The target was human Pleckstrin-2 (PH domain).

Target sequence: GVLKEGFLVKRGHIVHNWKARWFILRQNTLVYYKLEGGRRVTPPKGRILLDGCTITCPCLEYENRPLLIKLKTQTSTEYFLEACSREERDAWAFEITGAIH

Starting minibinder: QEYKILSEEEYAEVLKERNAYSKDYNKFAGKNDKVYARLIKKIMKAGSMDGLSPKEQKLYEKLDNEYDYYSSKIYRLHRRLMGLPPLPNSDN

In silico complex, binder last:
């Protein structure tokens, strides 16, 4: 089942801009979608297998973004995820940590 | 499709094309980053696309699609430089 879902701002991997995506956390997976008209565009923009991931919260690598979580996969892909508040950042980090095997 | 190692000439051509898209992206981003970031702030504050007016939603979607366009083009060319097969969708 869904452990947590909502908007996070994600740094792009190629063009490195910061974009809003709808994230859905399940056990061992974090999937994200582009939204149009309030609906998830399928297929998802990406899927993150959480097995072997490490999480850093807060992530301080971007000085103008104090609300970041960093997620690093077993294959060394890094995701930078920004929440709307400290409370949401911490809630997301807590739930993601519990979903990692 | 197979992994393919590019000739020196092919590599130079693909690199030139990728750099041209990167240059065009930088112009687009310079013009649009501020308004795009402002729209995202409204989405995040509301926790919903309903944080934007209908006009703002259309603008956000248009800009978001253009950012994805540049990302997809640059990523596909990057994969060619690495000798990797094309992917149907880019992660961004």
């Amino acid at each position: 089942g869904v452990l947590k879902e909502g908007f996070l701002v994600k740094r792009g991997h190629i063009v490195h801009n910061w974009k809003a995506r709808w994230f859905i956390l399940r056990q061992n997976t974090l999937v994200y979608y582009k939204l149009e008209g309030g609906r998830r565009v399928t297929p998802p923009k990406g899927r993150i297998l959480l097995d072997g991931c490490t999480i850093t919260c807060p992530c301080l690598e971007y000085e103008n973004r104090p609300l970041l979580i960093k997620l690093k996969t077993q294959t060394s892909t890094e995701y930078f995820l920004e929440a709307c508040s400290r409370e949401e950042r911490d809630a997301w980090a807590f739930e993601i940590t519990g979903a990692i095997h | 499709q197979e992994y393919k190692i590019l000739s020196e000439e092919e590599y130079a051509e693909v690199l030139k094309e990728r750099n041209a898209y990167s240059k065009d992206y930088n112009k687009f981003a310079g013009k649009n980053d501020k308004v795009y970031a402002r729209l995202i702030k409204k989405i995040m504050k509301a926790g919903s696309m309903d944080g934007l007016s209908p006009k703002e939603q259309k603008l956000y979607e248009k800009l978001d699609n253009e950012y994805d366009y540049y990302s997809s083009k640059i990523y596909r060319l990057h994969r060619r430089l690495m000798g990797l097969p094309p992917l149907p969708n880019s992660d961004n």

All structures and binding effects were computed with a model rather than measured.

## Variant 1: Asn92→Asp

Asn92→Asp, at the end of the binder's C-terminal tail, was predicted to bind slightly better. The asparagine had rested against target Gly12 and hydrogen-bonded to Lys19. The aspartate formed salt bridges with target Arg21 and Lys45, lay against Lys19 and shared a backbone hydrogen bond with His13. Its negative charge plausibly suited this basic patch, and the variant became the working design.

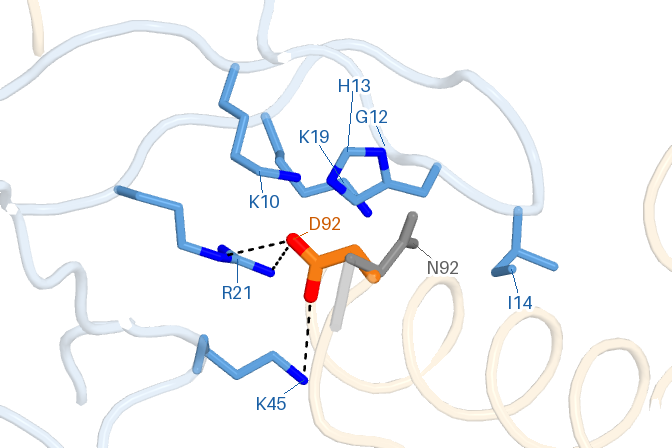
Asn92→Asp, with the old side chain in gray, the new one in orange and target residues, including His13, Lys19, Arg21 and Lys45, in blue. Throughout, dashed lines are the polar contacts of just the one model drawn; the text follows the consensus of the predictions, so the two can differ.

## Variant 2: Leu15→Lys

Leu15→Lys, in binder helix 1, left predicted binding about the same. Neither side chain made a lasting contact with the target, which probably explained the indifference to an added charge. Leu15 was kept.

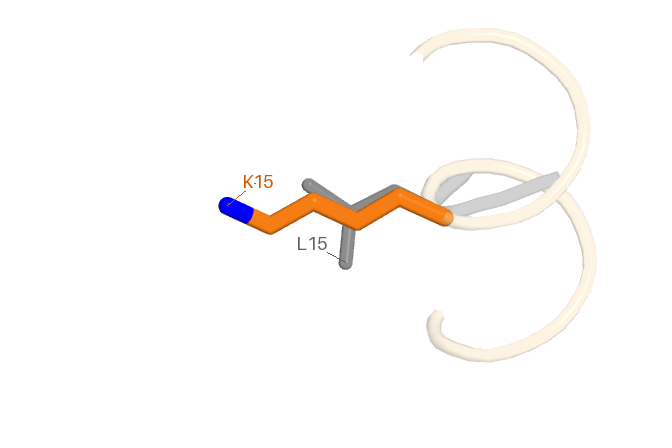
Leu15→Lys, with no target residue near enough to be shown.

## Variant 3: Glu61→Asp and Asp64→Gln

With Glu61→Asp and Asp64→Gln together in binder helix 2, the modelled interaction became far weaker. Position 61 still touched target Glu36 and hydrogen-bonded to the Gly37 backbone. Position 64 exchanged salt bridges with target Arg21 and Lys34 for packing against Lys34 and a hydrogen bond to the Leu35 backbone. Binder Asp68 also lost its bridge to target Lys45, and binder Tyr60 its bond to target Ala20. Reduced charge pairing may have contributed, but this variant could not separate the replacements. Neither was kept.

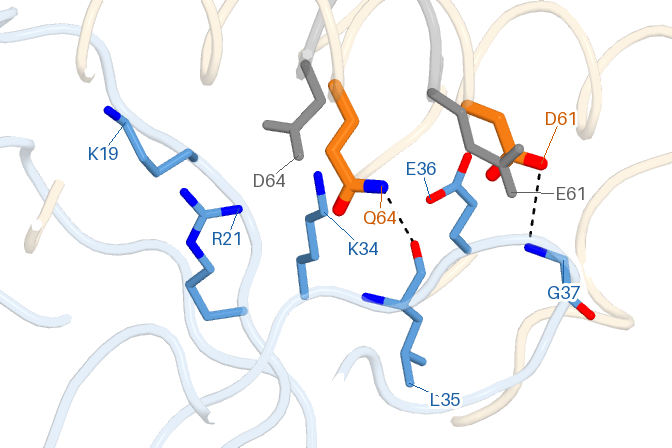
Glu61→Asp and Asp64→Gln beside target Arg21, Lys34, Leu35, Glu36 and Gly37.

## Variant 4: Asp92→Trp

Asp92→Trp, in the binder's tail, was predicted to be damaging. The indole lay against target Lys19, Arg21 and Lys45, but the salt bridges and the backbone bond to His13 disappeared. A bulky aromatic group apparently compensated poorly for those polar contacts, and the working design retained Asp92.

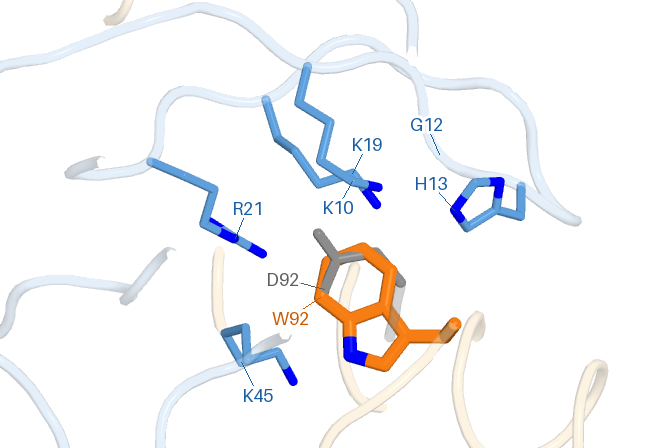
Asp92→Trp among target His13, Lys19, Arg21 and Lys45.

## Variant 5: Ile74→Trp

The variant carrying Ile74→Trp in binder helix 2 was predicted to bind worse. Both side chains contacted target Ile14, so the larger ring found no new partner, while binder Tyr67 lost touch with target Asn17. The bulk may have fitted poorly, although the contacts gave no clear cause. Ile74 stayed.

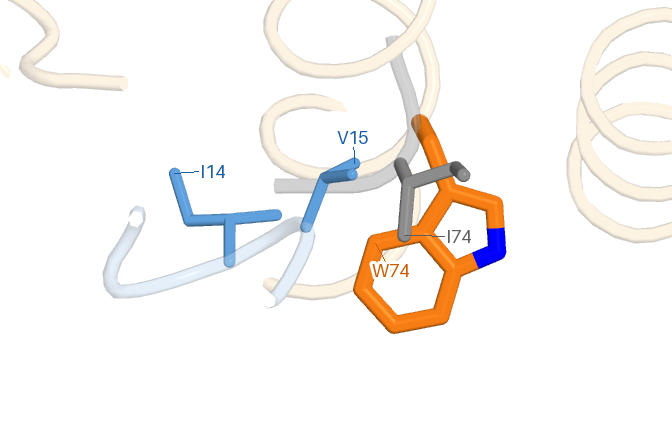
Ile74→Trp next to target Ile14 and Val15.

## Variant 6: Met49→Leu

Met49→Leu, in the loop between the binder's helices, was predicted to be tolerated, without a gain. Leucine reproduced the methionine's contacts with target Phe7 and Leu35, suggesting that either hydrophobic side chain could cover this nonpolar surface. The replacement was not adopted.

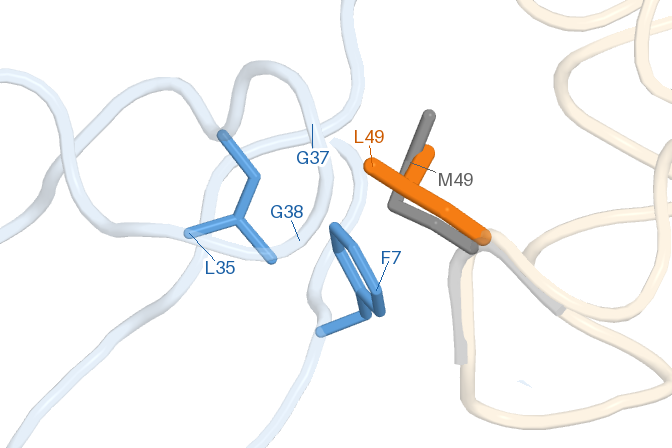
Met49→Leu with target Phe7, Leu35, Gly37 and Gly38.

## Variant 7: Tyr25→Val

The modelled interaction was essentially unchanged by Tyr25→Val in binder helix 1. Valine still reached target Val15, so the aromatic ring appeared dispensable for that contact. Small gains and losses elsewhere may have balanced out. Tyr25 was retained.

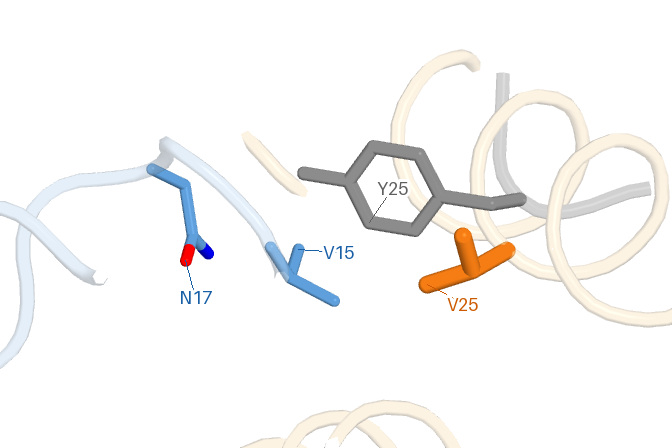
Tyr25→Val near target Val15 and Asn17.

## Variant 8: Ser90→Asp

Ser90→Asp, in the binder's tail, made little difference to predicted binding. Like serine, the aspartate only grazed target Lys45 and formed no salt bridge with it. Mere proximity to an opposite charge seemed insufficient, and Ser90 remained.

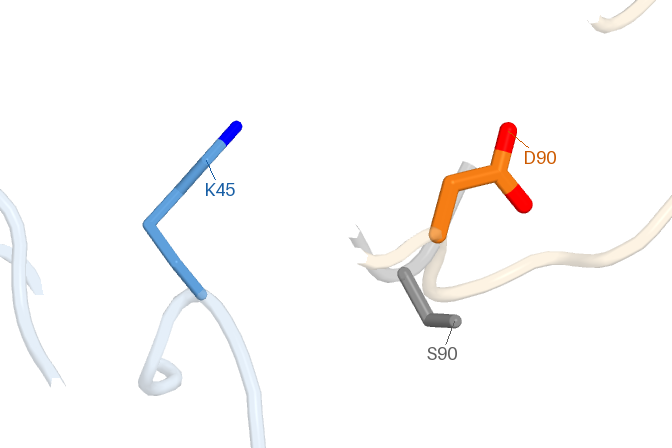
Ser90→Asp near target Lys45.

## Variant 9: Met44→Leu

Met44→Leu, in binder helix 1, weakened the modelled interaction. Methionine had spanned target strand residues Phe7, Leu8 and Val9 as well as loop residue Cys84. Leucine kept the others but missed Leu8. The longer, unbranched methionine probably followed this surface more closely, and it was kept.

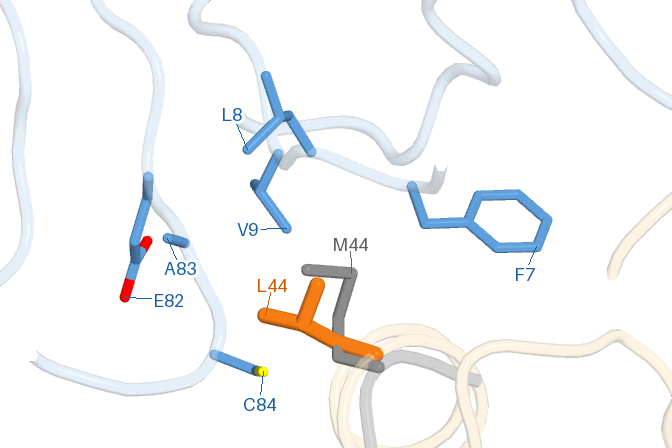
Met44→Leu against target Phe7, Leu8, Val9 and Cys84.

## Variant 10: Ser90→Gln and Asp92→Asn

Combining Ser90→Gln and Asp92→Asn in the binder's tail was predicted to be neutral. Gln90 reached target Ile14, whereas serine had only skimmed Lys45. Asn92 gave up the salt bridges but hydrogen-bonded with target Lys10, His13 and Lys19. These contacts may have offset the lost charge. Neither replacement was carried forward.

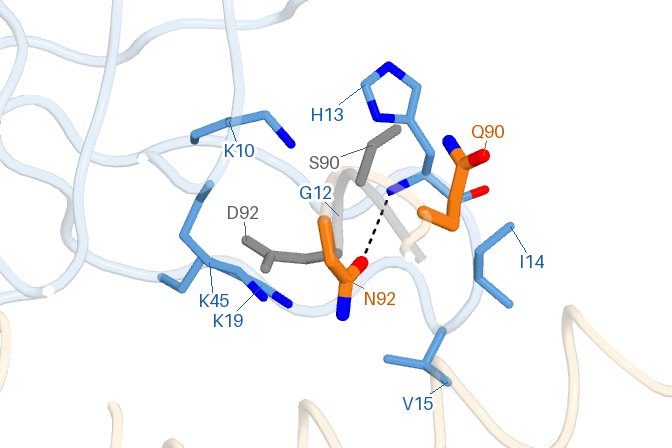
Ser90→Gln and Asp92→Asn with target Lys10, His13, Ile14, Lys19 and Lys45.

## Variant 11: Ser71→Thr and Asp92→Asn

Ser71→Thr in binder helix 2, paired with Asp92→Asn in the tail, was predicted to be slightly advantageous. Threonine preserved the contact with target Val15 while adding a methyl group. Asn92 lost the salt bridges but settled against target Gly12 and Val15 and hydrogen-bonded with Lys10, Ile14 and Asn17. Binder Ile74 and His78 gained contacts with target Val15 and Ile14, respectively, although binder Tyr36, Tyr60 and Tyr67 lost contacts. Fuller coverage of this target loop may have helped, but neither replacement could be credited alone. Both entered the working design.

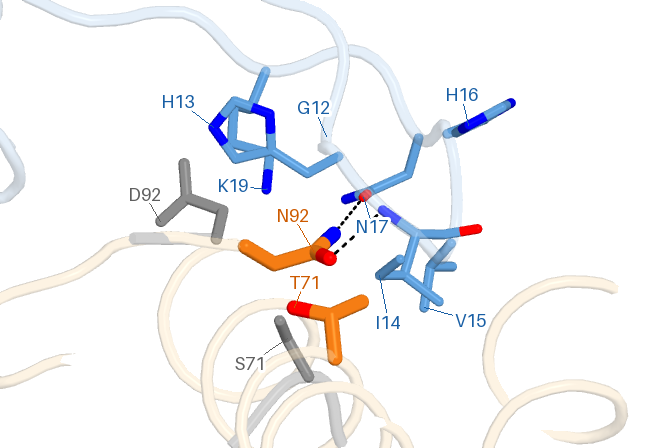
Ser71→Thr and Asp92→Asn around target Gly12, Ile14, Val15 and Asn17.

## Variant 12: Ser48→Leu

Ser48→Leu, in the loop between the binder's helices, strengthened the modelled interaction. Serine had scarcely reached target Phe7, whereas leucine lay against Trp22 on a target strand. The new hydrophobic contact was the likeliest explanation, although binder Asp91 also gained a salt bridge to target Lys45. Leu48 was carried forward.

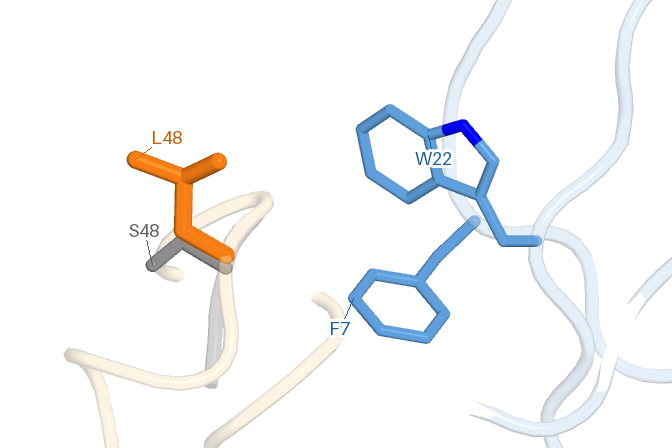
Ser48→Leu beside target Phe7 and Trp22.

## Variant 13: Asp64→Gln

On its own, Asp64→Gln in binder helix 2 was predicted to bind about as well as the working design. The salt bridges to target Arg21 and Lys34 again gave way to packing against Lys34 and a hydrogen bond to the Leu35 backbone, which may have compensated. The charge thus appeared dispensable in this background, but Asp64 was kept.

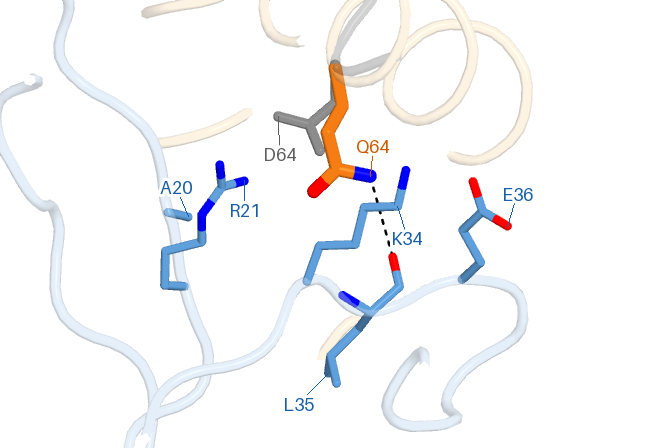
Asp64→Gln with target Arg21, Lys34 and Leu35.

## Variant 14: Glu61→Asp

Glu61→Asp alone, in binder helix 2, probably weakened the modelled interaction. The shorter side chain maintained contact with target Glu36 and the Gly37 backbone, so local contacts did not explain the result. Elsewhere, binder Asp68 and Asp91 lost salt bridges to target Lys34 and Lys45, respectively. Neither single replacement reproduced the large loss in variant 3, which may have reflected their combination or the earlier background. Glu61 was retained.

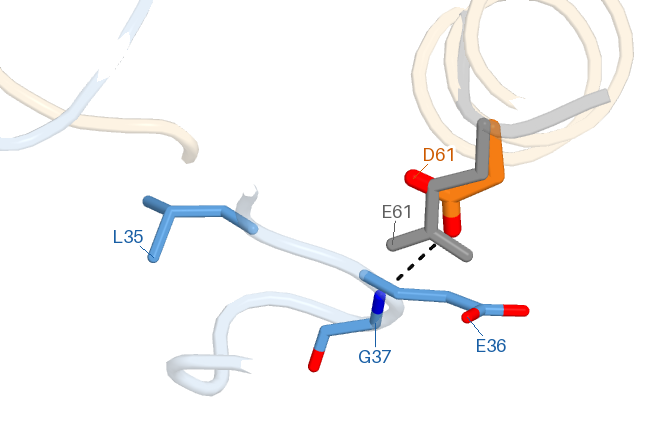
Glu61→Asp near target Leu35, Glu36 and Gly37.

## Final design and interface preferences

The best design was variant 12, predicted to bind far better than the start. It carried Ser48→Leu and Ser71→Thr, with position 92 restored to asparagine.

Final sequence: QEYKILSEEEYAEVLKERNAYSKDYNKFAGKNDKVYARLIKKIMKAGLMDGLSPKEQKLYEKLDNEYDYYTSKIYRLHRRLMGLPPLPNSDN

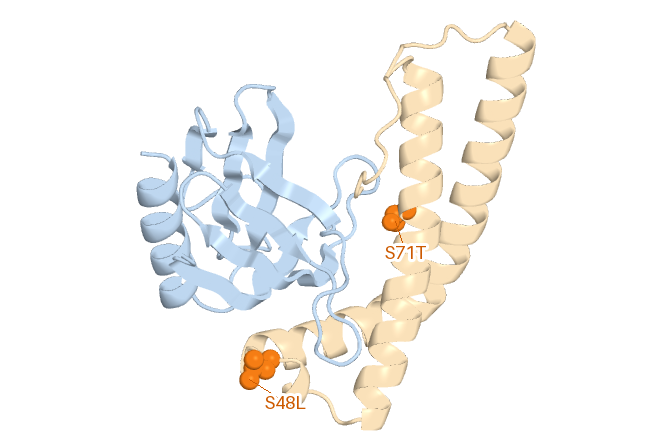
The final complex, with the target in pale blue, the binder in pale orange and side chains differing from the start as orange spheres.

The predictions favored hydrophobic coverage of two target regions. Binder Ile40, Ile43, Met44, Leu48 and Met49 covered the strands around target Phe7, Ala20 and Trp22, with methionine preferred at 44 and leucine at 48. Binder Tyr25, Thr71, Ile74, Tyr75 and His78 met target Ile14 and Val15. Valine at binder position 25 and leucine at 49 were tolerated.

Acidic binder residues Asp64, Asp68 and Asp91 complemented the target's basic patch of Lys10, Arg21, Lys34 and Lys45, although glutamine could serve at 64. Binder position 92 suited a small polar side chain, asparagine or aspartate, and position 61 probably favored glutamate. The predictions argued against tryptophan at 74 or 92, leucine at 44 and, above all, aspartate at 61 combined with glutamine at 64.